Variants of a minibinder against YaaA

The target was the S4 domain containing protein YaaA from Lactobacillaceae.

Target sequence: MAERVAIKTAYITLAQLLKMENLIASGGQAKAFLAEQEVELNGEPENRRGKKLYPGDQVVIHQETYQIEGMSAEDLAEEAEKQAILERFANRQQAAKKQAKKPNQSKPKAKSKKPTGPGSWN

Starting minibinder: SLVKRQDRAGLRQYTDLIAEMRAWLREQRAILAGLGGRDPALAQTIRDIERDLRTVERMFRRFVAKVRARVAAAQ

Folding the sequences together gives this model.
């Protein structure tokens, strides 16, 4: 049974696949992993962490098969729309944060309960 | 497991985003109410994010349907 690996780029590297599948925690661990574990790309041994994996490629690591697939045009469009919404929302959060940090003084009015002032003691 | 890793990550991304947008909207609506509704820019921002939230919720439902179909096909 093959695990589907959908990619939105033209390729990913073998190190990226290892990280995505939680076989390593960071890309720096890829060289050590590949030195200890046999990996096959399309039926041939592969141990280069920078090896490019394209849609249609099949990678076998231990007994798990990974099928590299490209995203459909529909999936790419949906992903792009999601990312646009994320960006708009992040921008609004940031703008609200700046506004809260720098209060616009035109009108907060609880403290305009005027009697204010120290001079209005008593 | 029946739900593949990429699908689980996608579901998490949607649920986290929806939860964040809802929480932020609750906060902004409270701020606007405290201003007596008298901040047109904030009111418009709230409407814009509400629209985006509805879009994300629709996209999430479609994504869930795709995941369920993949799980059913693997059974």

All structures and binding effects here were predicted by a model, so experiments might show something different.

1. D52→E, in the binder's second helix, was predicted to improve binding. Both acids lay against target I85 and formed a salt bridge with target R88, so the local contacts did not explain the gain. Elsewhere, binder D7 gained a salt bridge to target R4, while binder W24 and R62 lost contact with target R92 and E74, respectively. This variant became the parent, the design on which further mutations were made.

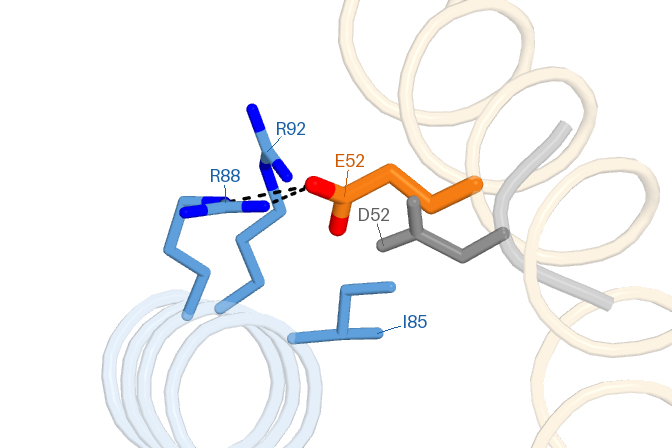
D52→E beside target I85, R88 and R92, with the old side chain in gray, the new one in orange and target residues in blue. These views use one predicted model apiece and draw its polar contacts as dashes; only those that persist from model to model count as bonds in the text.

2. The calculation disfavored Q6→V, in the first helix. Glutamine had rested against target V5 and A6 and hydrogen-bonded to the A6 backbone. Valine, short and unable to form a side-chain hydrogen bond, made no lasting contact. The binder shifted, and its R5, D7 and R70 lost interactions with target E3 and R4, suggesting that Q6 helped position it along this strand. The parent was kept.

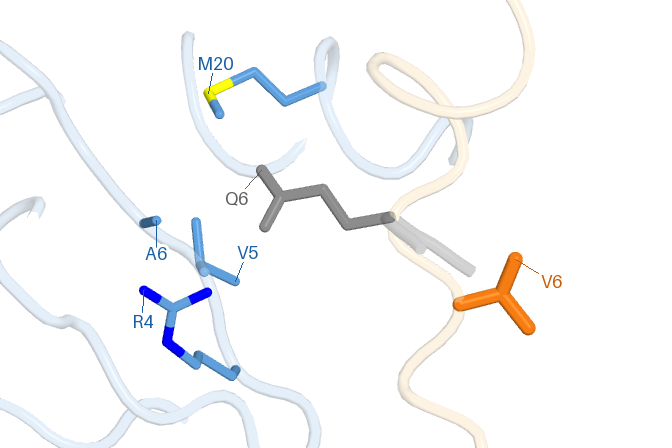
Q6→V with target R4, V5, A6 and M20.

3. D16→L in the first helix and I49→Y in the second were together predicted to be neutral. Position 16 had no steady contact with either side chain. Tyrosine kept isoleucine's contacts with target F89 and R92 and added a hydrogen bond to the target R88 backbone. However, the binder shifted, and target R92 regained binder W24 while losing its salt bridge to binder D48. These changes may have offset one another, and neither mutation was kept.

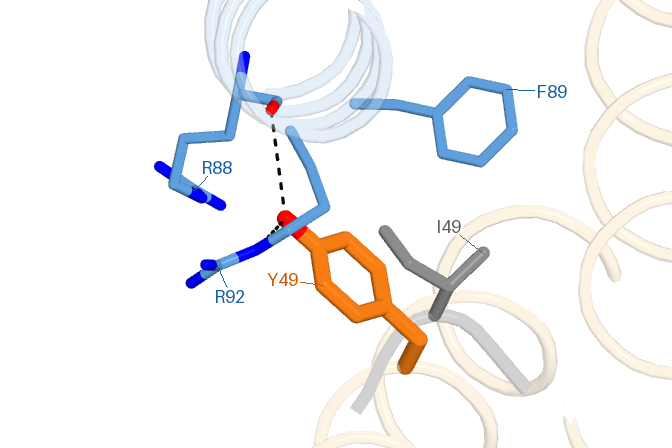
I49→Y with target R88, F89 and R92.

4. L2→F in the N-terminal loop, paired with R12→K in the first helix, was predicted to be harmless. Neither position engaged the target consistently before or after, which probably left the new aromatic ring and the exchange of basic residues with little to act on. The parent stayed the same.

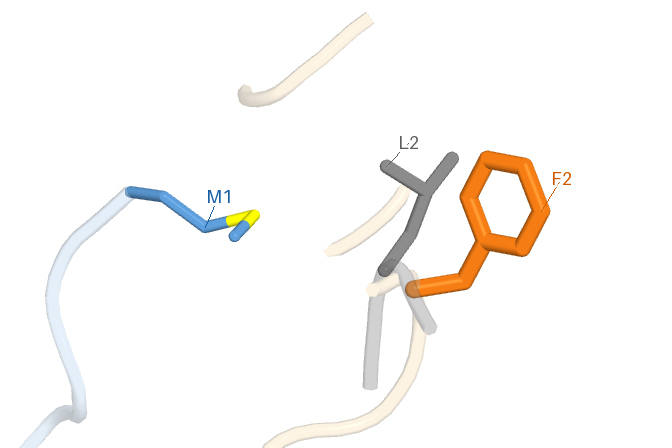
L2→F with target M1.

5. Combining E27→I in the first helix with V56→L in the second left predicted binding about the same. Position 27 remained outside the interface, and leucine met target I85 just as valine had. Binder M21 also reached I85, and binder R5 settled against target E21, without evident benefit. Position 56 seemed to accept either aliphatic residue, and the pair was not carried forward.

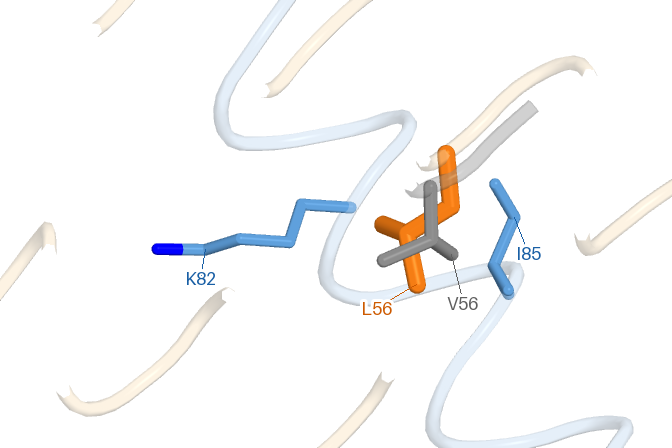
V56→L with target K82 and I85.

6. Two first-helix mutations, Q6→W and E27→V, were predicted to impair binding. Tryptophan lay against target A6 and M71 but gave up glutamine's contact with target V5 and its hydrogen bond to A6. The binder moved, costing its K4 a contact and its R5 a backbone hydrogen bond, both with target E3. Since position 27 again had no steady partner, the loss of glutamine was the likelier cause. The parent was retained.

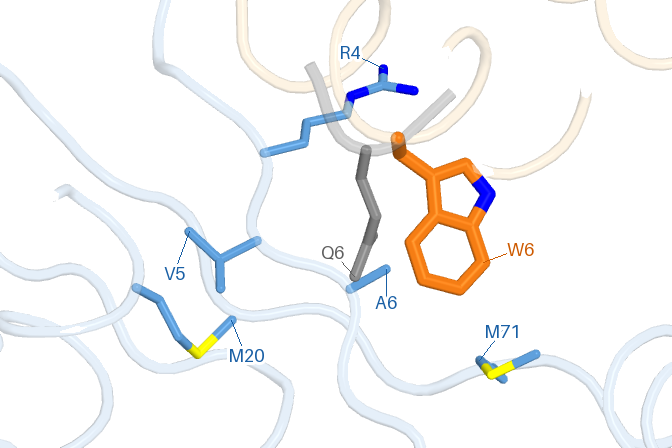
Q6→W with target R4, V5, A6, M20 and M71.

7. I49→T and M59→L, both in the second helix, were predicted to be beneficial. Threonine stayed against target F89 and replaced isoleucine's packing against target R92 with a hydrogen bond. Its methyl and hydroxyl groups plausibly suited a site between an aromatic ring and an arginine. Leucine kept methionine's contacts with target E78, E81 and K82. Binder W24, T55 and R62 gained contacts with target R92, E81 and E74, respectively, while binder D48 lost its bridge to R92. Neither mutation could be credited alone, and both entered the parent.

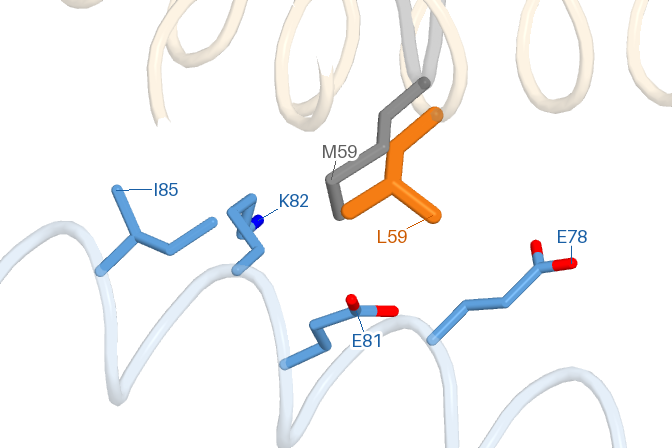
M59→L with target E78, E81, K82 and I85.

8. The second-helix pair E52→D and R70→D was predicted to be deleterious. Aspartate at 52 preserved the contacts with target I85, R88 and R92. At 70, a like-charge pairing with target R4 became a salt bridge, which would ordinarily look attractive. But binder D7 lost its own bridge to that arginine, and the positive binder K4 ended up near it. The new acid may simply have competed for a partner already in use. Both mutations were dropped.

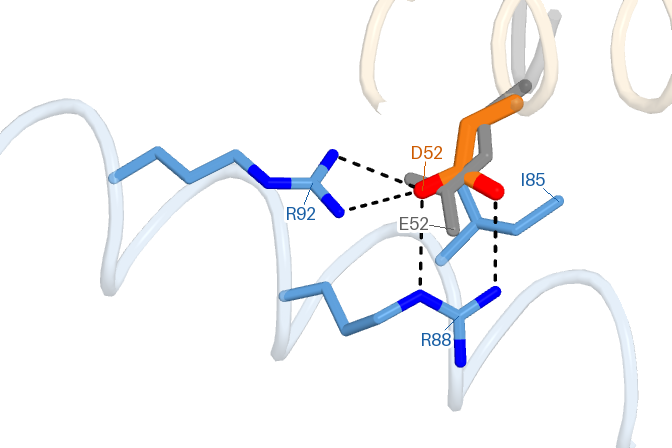
E52→D with target I85, R88 and R92.

9. K4→S, in the N-terminal loop, was favored by the calculation. Lysine had leaned on target E3, whereas serine only grazed target E3 and R4. Removing a positive charge near that arginine may have helped, although no new interaction accounted for the gain. Serine joined E52, T49 and L59 in the parent.

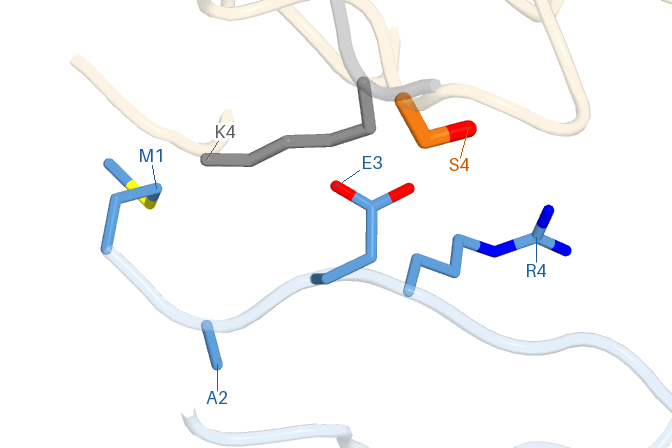
K4→S with target M1, A2, E3 and R4.

10. In the first helix, L17→A was predicted to be neutral. Leucine had only brushed target L86 and F89. Alanine sat against L86, as did binder Q13, while binder E20 met F89. The smaller side chain may have let the helices settle closer, but with no net advantage, and the parent kept its leucine.

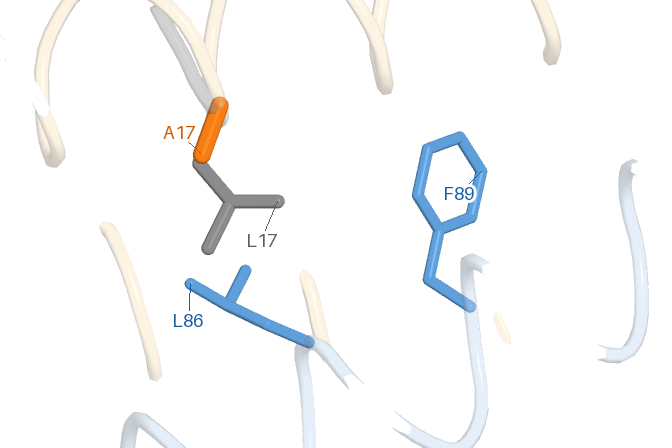
L17→A with target L86 and F89.

11. R5→Y in the first helix, together with K66→M in the second, was predicted to be harmful. Arginine had formed salt bridges with target E3, E21 and E64. Tyrosine kept the backbone hydrogen bond to E3 and lay against target E21 and N22, but had no charge to offer. Likewise, methionine traded lysine's bridges to target E74, D75 and E78 for a faint contact with D75. New contacts from binder R62 to E74 and D75 apparently did not compensate. Either lost charge could have mattered, and the parent stood.

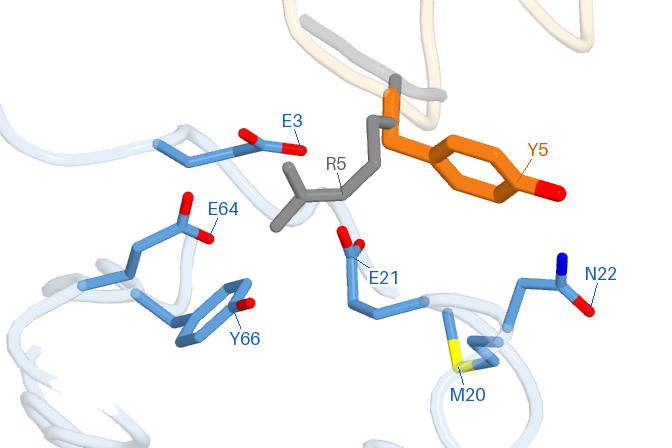
R5→Y with target E3, E21, N22 and E64.

12. The calculation neither favored nor disfavored W24→I in the first helix with R58→H in the second. Isoleucine kept tryptophan's contact with target F89 and met target Q93 in place of R92, while histidine gave up only a marginal contact with target E81. Binder L17 and E20 closed in on F89 as binder T49 left it, and binder T45 parted from R92. This hydrophobic patch seemed able to repack around a smaller residue. Neither mutation was kept.

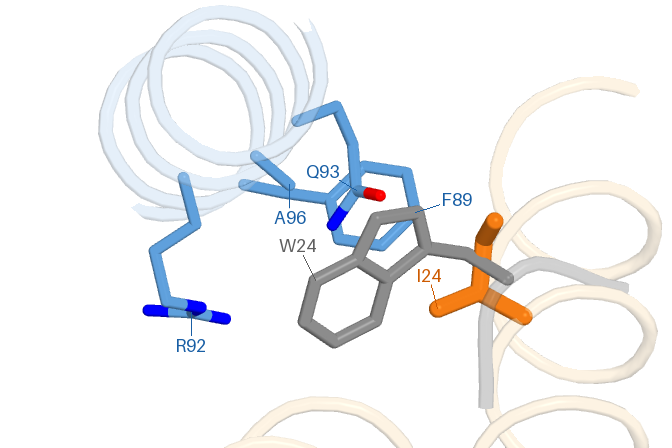
W24→I with target F89, R92, Q93 and A96.

13. On its own, K66→F was predicted to impair binding. Phenylalanine merely skimmed target E74, D75 and E78, the acids that had formed salt bridges with the lysine. This isolated position 66 and suggested that an aromatic ring could not replace a positive charge facing this acidic stretch of helix. Lysine stayed in the parent.

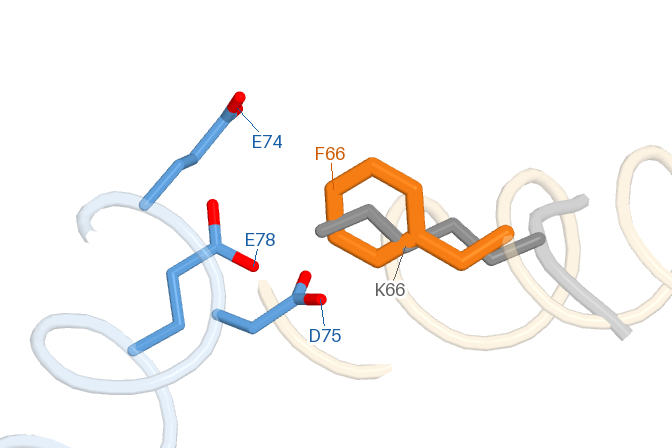
K66→F with target E74, D75 and E78.

14. K66→V and R70→A, toward the end of the second helix, were disfavored by the calculation. Valine lost the lysine's salt bridges and scarcely reached target D75. Alanine removed the like charge beside target R4, along with most of the contact there. Binder S4 and L17 gained packing against target R4 and F89, respectively. Given trial 13, losing K66 was the simplest explanation, though the alanine's own effect remained unknown. The parent was unchanged.

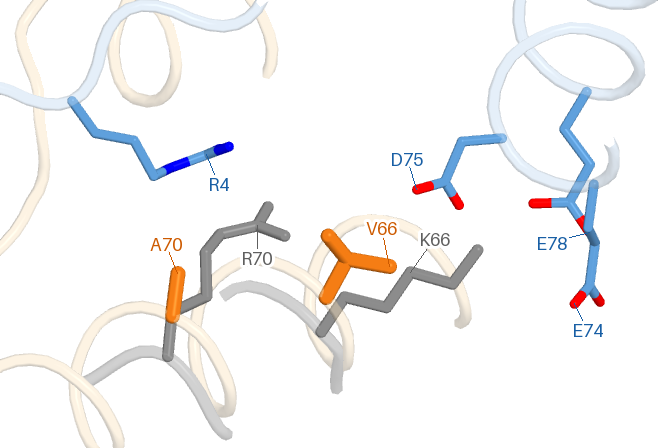
K66→V and R70→A with target R4, E74, D75 and E78.

15. E52→D, this time alone, was predicted to be neutral. Aspartate held the same contacts with target I85, R88 and R92, and binder L17 sat more firmly against target L86 and F89. Glutamate's advantage in trial 1 therefore seemed to depend on the surrounding sequence. The result also pointed toward R70→D as the problem in trial 8, although that parent had differed at position 4. E52 was retained.

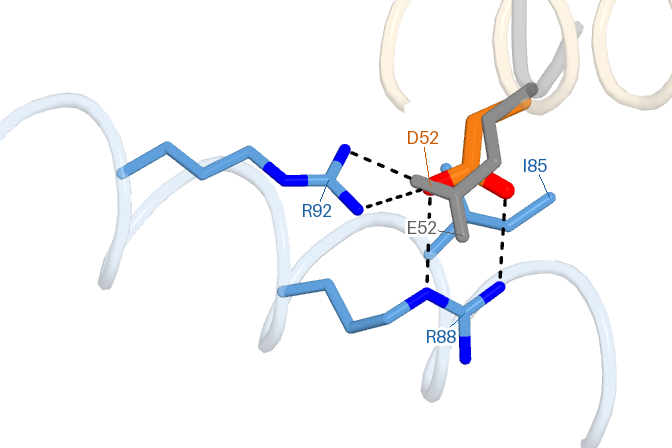
E52→D beside target I85, R88 and R92.

16. Q6→A in the first helix and R62→K in the second were together predicted to be deleterious. Lysine reproduced arginine's salt bridges with target E74 and E78. Alanine, however, lost glutamine's hold on target V5 and A6 and only grazed target R4, while binder M21 gained a contact with target I85. As in trials 2 and 6, the missing glutamine and its hydrogen bond were the probable cause. Neither mutation was adopted.

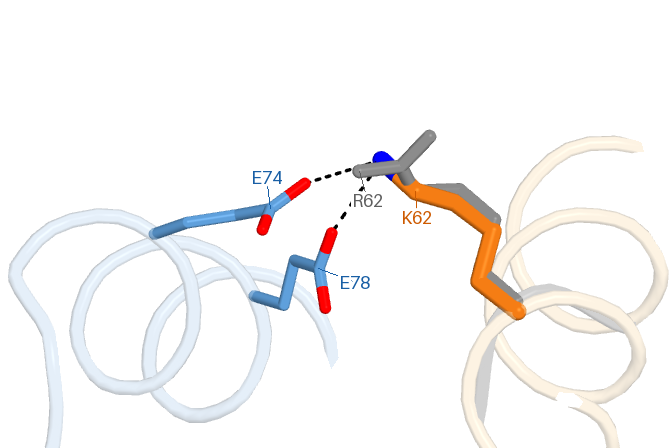
R62→K with target E74 and E78.

The best design overall was the parent from trial 9, carrying K4→S, I49→T, D52→E and M59→L. It was predicted to bind far better than the starting design, and its interface was modelled with confidence.

Final sequence: SLVSRQDRAGLRQYTDLIAEMRAWLREQRAILAGLGGRDPALAQTIRDTERELRTVERLFRRFVAKVRARVAAAQ

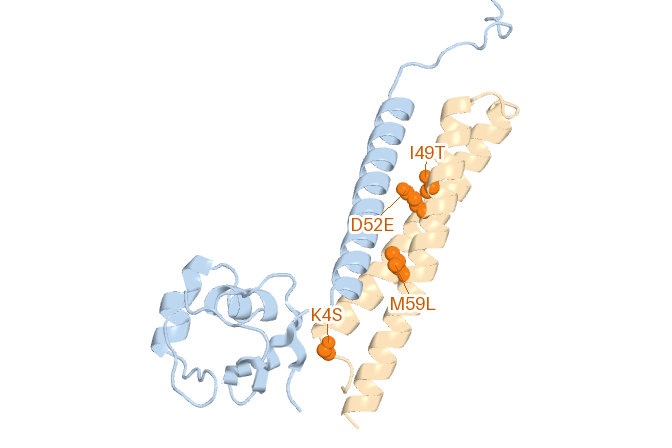
The final complex, with the target in pale blue, the binder in pale orange and the side chains that differ from the start as orange spheres.

For this target, the predictions favored positive side chains facing two acidic patches: binder R5 against target E3, E21 and E64, and binder R62 and K66 against the cluster of target E74, D75 and E78. The evidence was clearest for K66, since R5 and R62 changed only alongside other mutations. They also favored glutamine at binder position 6, hydrogen-bonded to the target A6 backbone, and serine over lysine at position 4.

Along the target's long helix, the favored surface mixed hydrophobic and polar residues. Binder M21 and W24 covered target F89, binder V56 met target I85, and an acid at binder position 52 paired with target R88 and R92. Binder T49 and L59 were favored as a pair, while positions 17, 24 and 56 tolerated nonpolar residues of another size.

The predictions argued against replacing binder Q6 or K66 with nonpolar residues, whether small or large, and more tentatively against an acid at binder position 70, where it might compete with binder D7 for target R4.